# Shaping a nanobody loop against acetoacetate decarboxylase

This site on bacterial acetoacetate decarboxylase poses a problem of mixed chemistry. Its strands present nonpolar side chains among polar and charged ones, so a binder must cover the oily surface without leaving buried polar groups short of partners.

Target sequence: MSNHYEIQGQTVKLPVEVRDASSGTVMYRVDRQAACRIIPPEFEADESAPGQTQLCLVMVDYRDNDLGDYNEVGVVFFVRPKGQPEAEIGTYIHRLPVNQSFTQQAGLEIWGFPKTVEEIDFSVSENSATCVLTMGGEHALTLTLPRGGDAETAETPAVGYTLIEGSPHRIAFSRGGKQEGTHPGGDGVSLELGSHPMADELRSLGLPDLPPLLSSWSEHFFGTFGEVEKL

Starting nanobody: QLQLVESGGGLVQAGGSMRLSCAASGFTFTRDDGWHRQAPGKQRELVAKIDSSGTYYDDSVKGRFTISRDNTKNTVYLQMNSLKVEDTAVYYCAAIRRYGQFSLFYWGQGTQVTVSS

Residues are numbered sequentially along each chain, without an antibody numbering scheme. All structures and binding outcomes here are computed predictions, not measurements. The nanobody starts out touching the target mainly through its CDR3 loop, and each step alters the working design, the best one so far.

## F105L

Can leucine stand in for phenylalanine at CDR3 position 105? Computed binding goes down. The binder's F105 rests against target L213 and L214, and its backbone hydrogen-bonds to target Q54. Leucine is smaller and may fill that space poorly, but the variant's pose is too uncertain to tell. F105 stays.

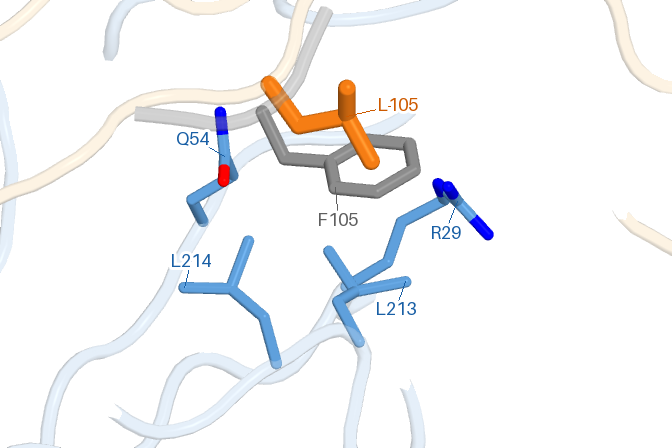
F105L near target R29, Q54, L213 and L214, with the old side chain gray, the new one orange and target residues blue. Throughout, dashed lines are the polar contacts of just the one model drawn; some don't hold up in repeat predictions, and the text doesn't count them.

## Y106T

What happens when the next CDR3 residue shrinks to threonine? Predicted affinity decreases, so tyrosine remains. Y106 hydrogen-bonds to target D46 and lies against D46 and S48. The variant cannot be placed reliably, though threonine is plausibly too short to reach this target loop.

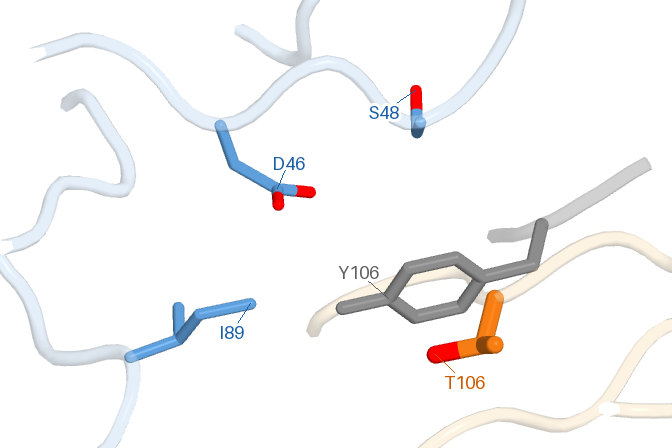
Y106T beside target D46, S48 and I89.

## F105H

How does histidine fare at position 105? Computed binding is about level, and the working design stands. H105 keeps the backbone bond to target Q54 and the contact with L214, but loses L213. Since histidine is tolerated where leucine is not, a flat ring may matter more than hydrophobicity alone.

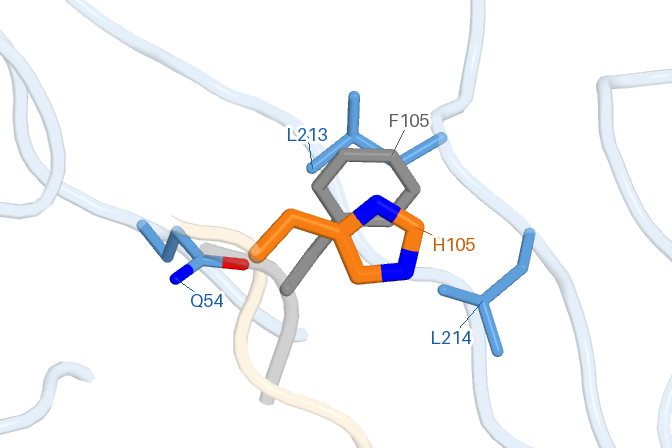
F105H with target Q54, L213 and L214.

## R98W

Does tryptophan in place of a CDR3 arginine make a difference? Predicted affinity hardly moves. R98 has no consistent partner, whereas W98 leans on target R175 and S216, and binder R31 gains a hydrogen bond to T153 and a salt bridge to E180.

Meanwhile, binder Y99 and Y106 lose hydrogen bonds to target V159 and D46, and binder Q101 comes away from R175. These shifts may cancel, and arginine is retained.

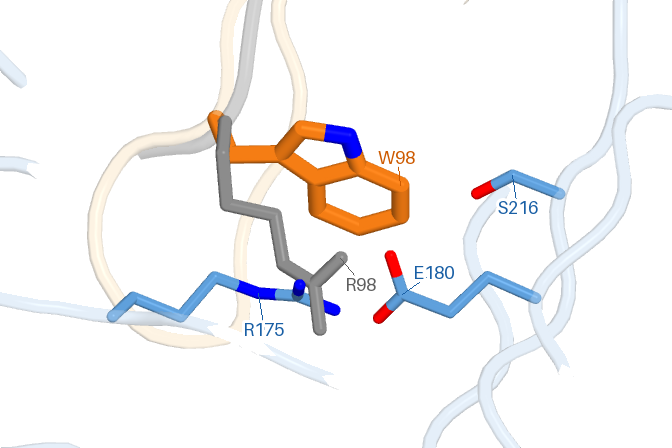
R98W near target R175, E180 and S216, with the old binder overlaid on the new pose.

## G100N, F105D and Y106N

What do three polar substitutions in CDR3 do together? They bring a predicted loss and are dropped. Binder G100 only grazes target A158 and R175, but the rings at 105 and 106 cover target L213, L214, D46 and S48. Aspartate would seem a poor neighbor for leucines, although no dependable pose emerges and no single substitution can be blamed.

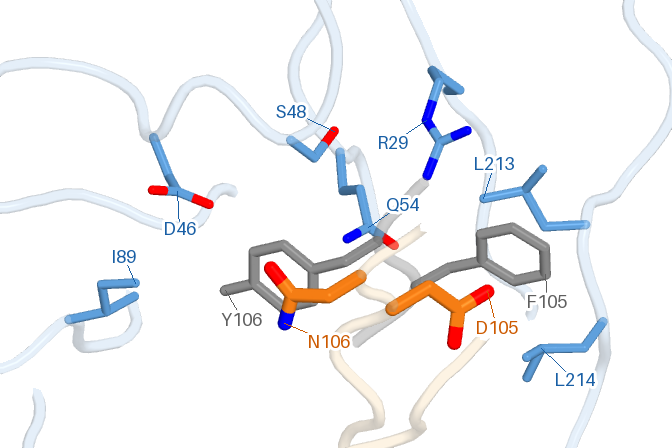
F105D and Y106N among target residues including D46, S48, Q54, L213 and L214.

## L104I

Is leucine interchangeable with its isomer at CDR3 position 104? The variant is inferior by the score. L104, which is kept, sits against target F78. Isoleucine is similarly oily but branches nearer the backbone, so shape may be the problem; its own contacts remain uncertain.

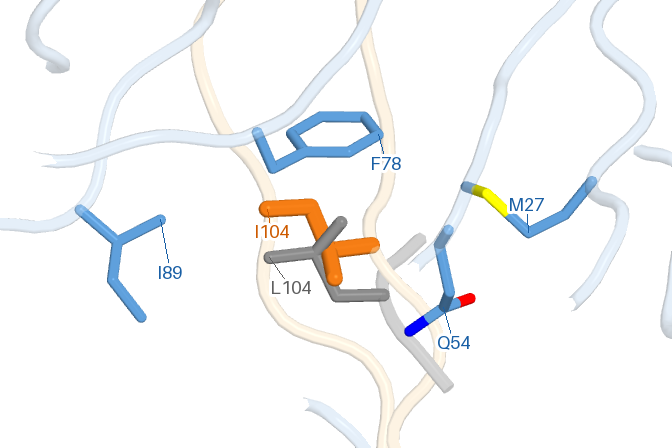
L104I near target M27, Q54, F78 and I89.

## R98T

What if position 98 becomes small and neutral? Computed binding stays about the same, and R98 remains. Neither arginine nor threonine engages the target consistently, which may explain the indifference. A new contact between binder L104 and target Q54 brings no evident benefit.

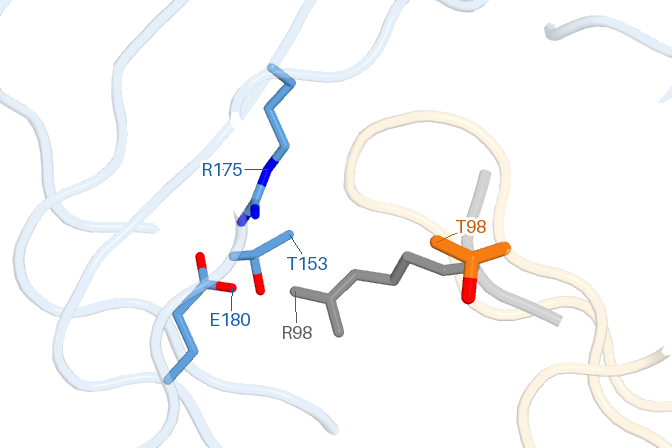
R98T with target T153, R175 and E180.

## G100Q, F105V and Y106T

How does CDR3 respond to glutamine at 100 combined with two branched residues? The set is predicted to diminish binding and is discarded. It removes the rings that meet target L213, L214, D46 and S48, and yields no trustworthy pose. Y106T is already unfavorable alone, so the result says little about glutamine.

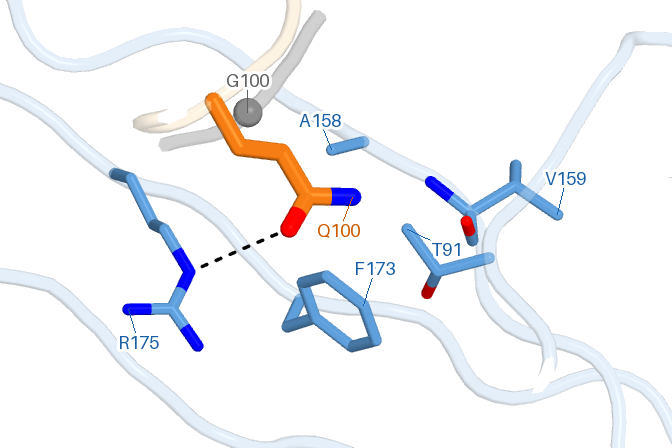
G100Q near target T91, A158, V159, F173 and R175.

## K49E

Does reversing a charge in CDR2 matter? Predicted affinity is essentially unchanged, so lysine stays. Binder F102 picks up target T25, but neither K49 nor E49 holds a lasting contact, suggesting that this charge contributes little to the interface.

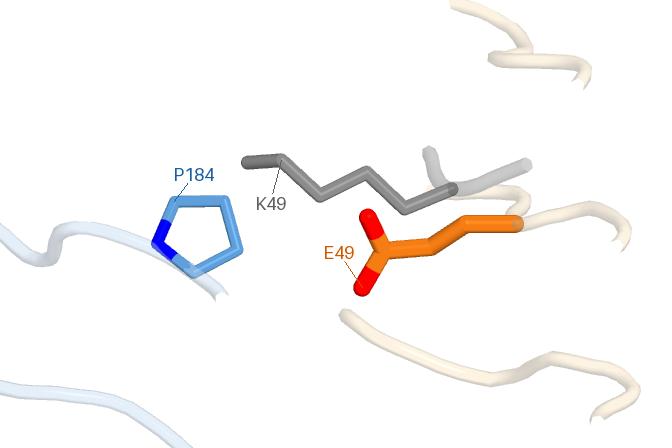
K49E and target P184.

## G100F

What follows from giving the CDR3 glycine a large ring? Computed binding holds steady, and glycine is kept. Where G100 merely brushes the surface, F100 lies against target A158, F173, S174 and R175. Binder F102 and S103 also gain contacts with target T25 and L214. The contacts do not explain why this extra packing earns nothing.

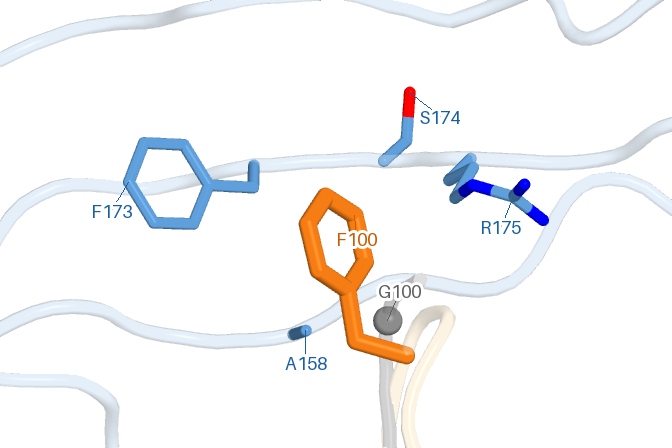
G100F beside target A158, F173, S174 and R175.

## L104N

Can asparagine, similar in outline, replace leucine at 104? Computed binding goes down, leaving leucine in place. The new pose is unresolved, but a polar amide is costly to pull out of water and probably suits target F78 less well than leucine's hydrocarbon does.

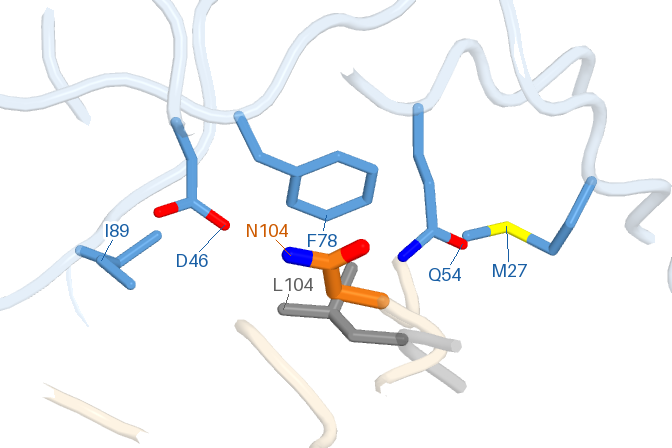
L104N among target M27, D46, Q54, F78 and I89.

## Y99H

What does a smaller ring do at CDR3 position 99? It gives a predicted gain, and H99 enters the working design. Tyrosine touches target E88, I89, G90, A158 and V159, hydrogen-bonding to E88 and the backbones of I89 and V159. Histidine retains only G90, A158 and V159, including the V159 backbone bond.

Further along the loop, binder F102, S103 and L104 gain contacts with target T25, L214 and Q54, respectively. A smaller residue may let its neighbors settle, although similar contacts appear in earlier steps without a gain.

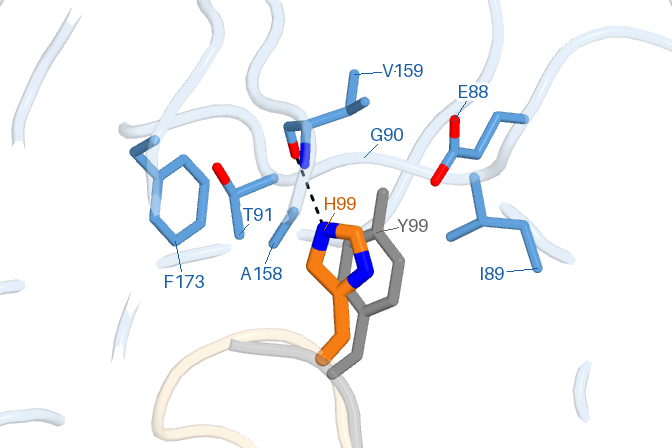
Y99H near target residues including E88, I89, G90, A158 and V159.

## S103Y

How does the design respond when a CDR3 serine grows into tyrosine? Predicted affinity increases, and Y103 is carried forward with H99. Serine touches only target L214, while tyrosine spans T182, L214 and S216. A ring tipped with a hydroxyl plausibly suits this mix of nonpolar and polar strand residues. Binder R98 also meets target T153, and binder Q101 gains a hydrogen bond to R175.

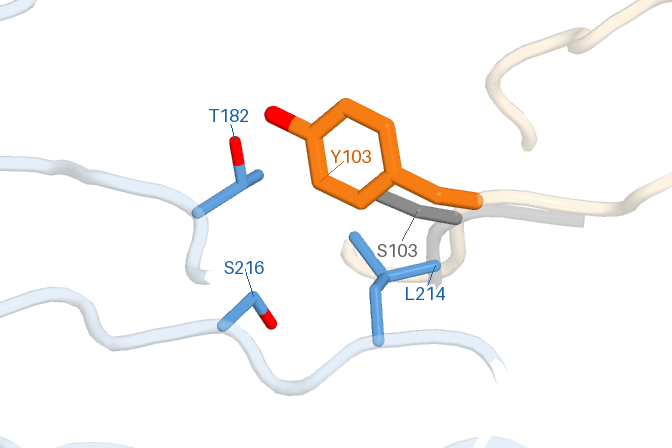
S103Y with target T182, L214 and S216.

## L104T

Will threonine serve at position 104 in this revised loop? It is inferior by the score, so L104 stays. Both residues touch target Q54 and F78, but the variant loses the hydrogen bond from binder Q101 to R175. Taken with isoleucine and asparagine, this suggests that leucine's shape and nonpolar character both count.

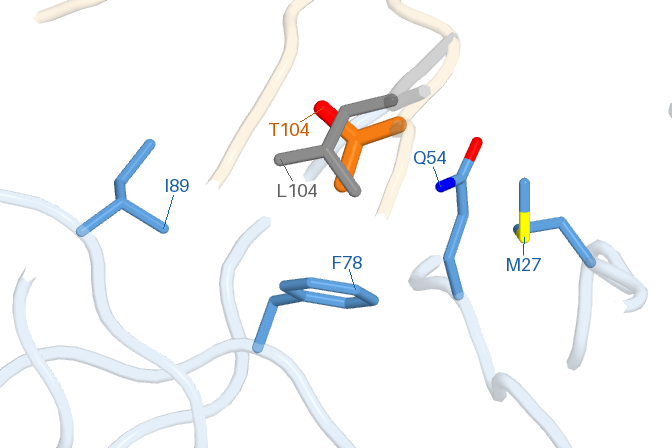
L104T beside target M27, Q54, F78 and I89.

## H99L, F102L and Y106K

What happens when three CDR3 rings give way to two leucines and a lysine? Computed binding goes up, and all three join the working design. H99 by now only skims target I89, whereas L99 nestles against F78, I89 and A158. F102 touches target C56, V58, F78 and T91; L102 keeps C56 and F78 and trades the others for T25 and V76.

K106 replaces tyrosine's hydrogen bond and packing with a salt bridge to target D46, though it lies near the positive R80. Binder Y103 adds target M27 and a backbone bond to Q54, binder L104 exchanges Q54 for I89, and binder Q101 loses its packing against R175. Better nonpolar fit and charge pairing are both plausible causes, but this step cannot separate them.

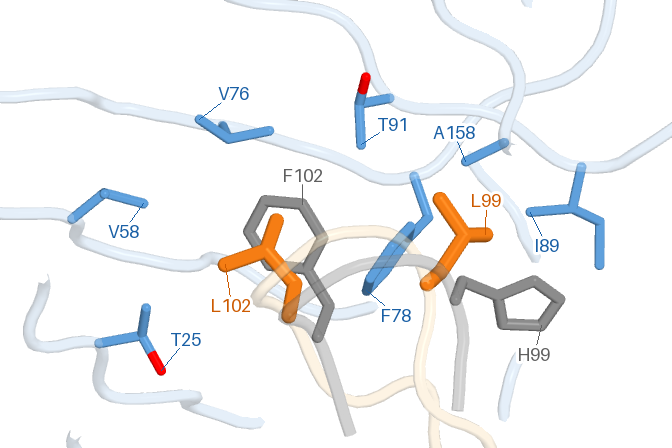
F102L and H99L among target T25, V58, V76, F78, I89, T91 and A158.

## F105M

Can flexible methionine take over at position 105? The result is a predicted loss, and phenylalanine remains. M105 preserves the backbone bond to target Q54 and packing with Q54 and L213, but lets go of L214. Binder framework residues Q43 and L46 part from target P211 and P184, and binder R98 loses a hydrogen bond to T153. The ring may help set how the whole nanobody sits.

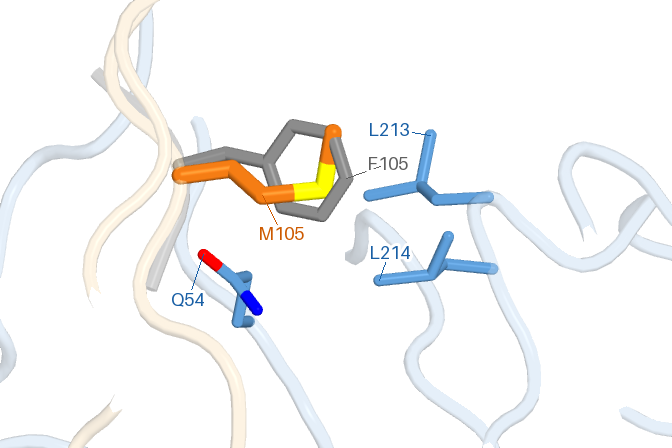
F105M with target Q54, L213 and L214.

## F105L in the revised loop

Does leucine at 105 behave differently now that its neighbors have changed? Predicted affinity decreases sharply, and the substitution is rejected. L105 keeps phenylalanine's partners, target Q54, L213 and L214, and binder L102 gains V58. Yet binder Q43, L46 and R98 lose the same contacts as with methionine. This again suggests a positioning role for the ring, though the contacts do not explain the larger drop.

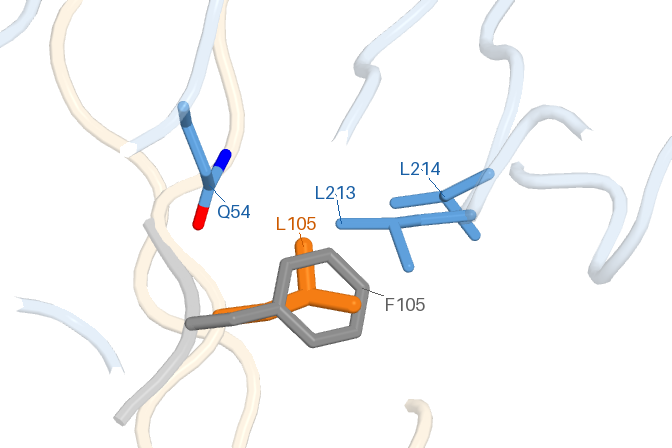
F105L beside target Q54, L213 and L214.

## The resulting design

The best design carries Y99L, F102L, S103Y and Y106K. Its computed binding is far better than that of the starting nanobody, and its interface is predicted with moderate confidence.

Final sequence: QLQLVESGGGLVQAGGSMRLSCAASGFTFTRDDGWHRQAPGKQRELVAKIDSSGTYYDDSVKGRFTISRDNTKNTVYLQMNSLKVEDTAVYYCAAIRRLGQLYLFKWGQGTQVTVSS

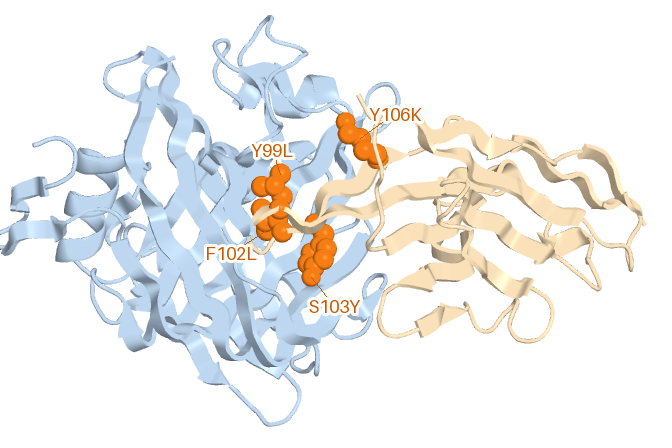
The final complex, with the target pale blue, the binder pale orange and side chains that differ from the start as orange spheres.

## What this target wants

The predictions favor an interface carried by CDR3 positions 99 and 102 to 106. Leucines at 99, 102 and 104 gather around target F78, tyrosine at 103 reaches across T182, L214 and S216, and phenylalanine at 105 covers L213 and L214. Position 106 appears to need a long side chain that can bond to target D46, as tyrosine and lysine do. The evidence for L99, L102 and K106 applies only to the group.

The predictions argue against replacing L104, even with its isomer, removing the ring at 105, or putting a short side chain at 106. Extra bulk at 98 or 100 adds contacts with no predicted gain, so fit in the heart of the loop appears to matter more than simply touching more of the target.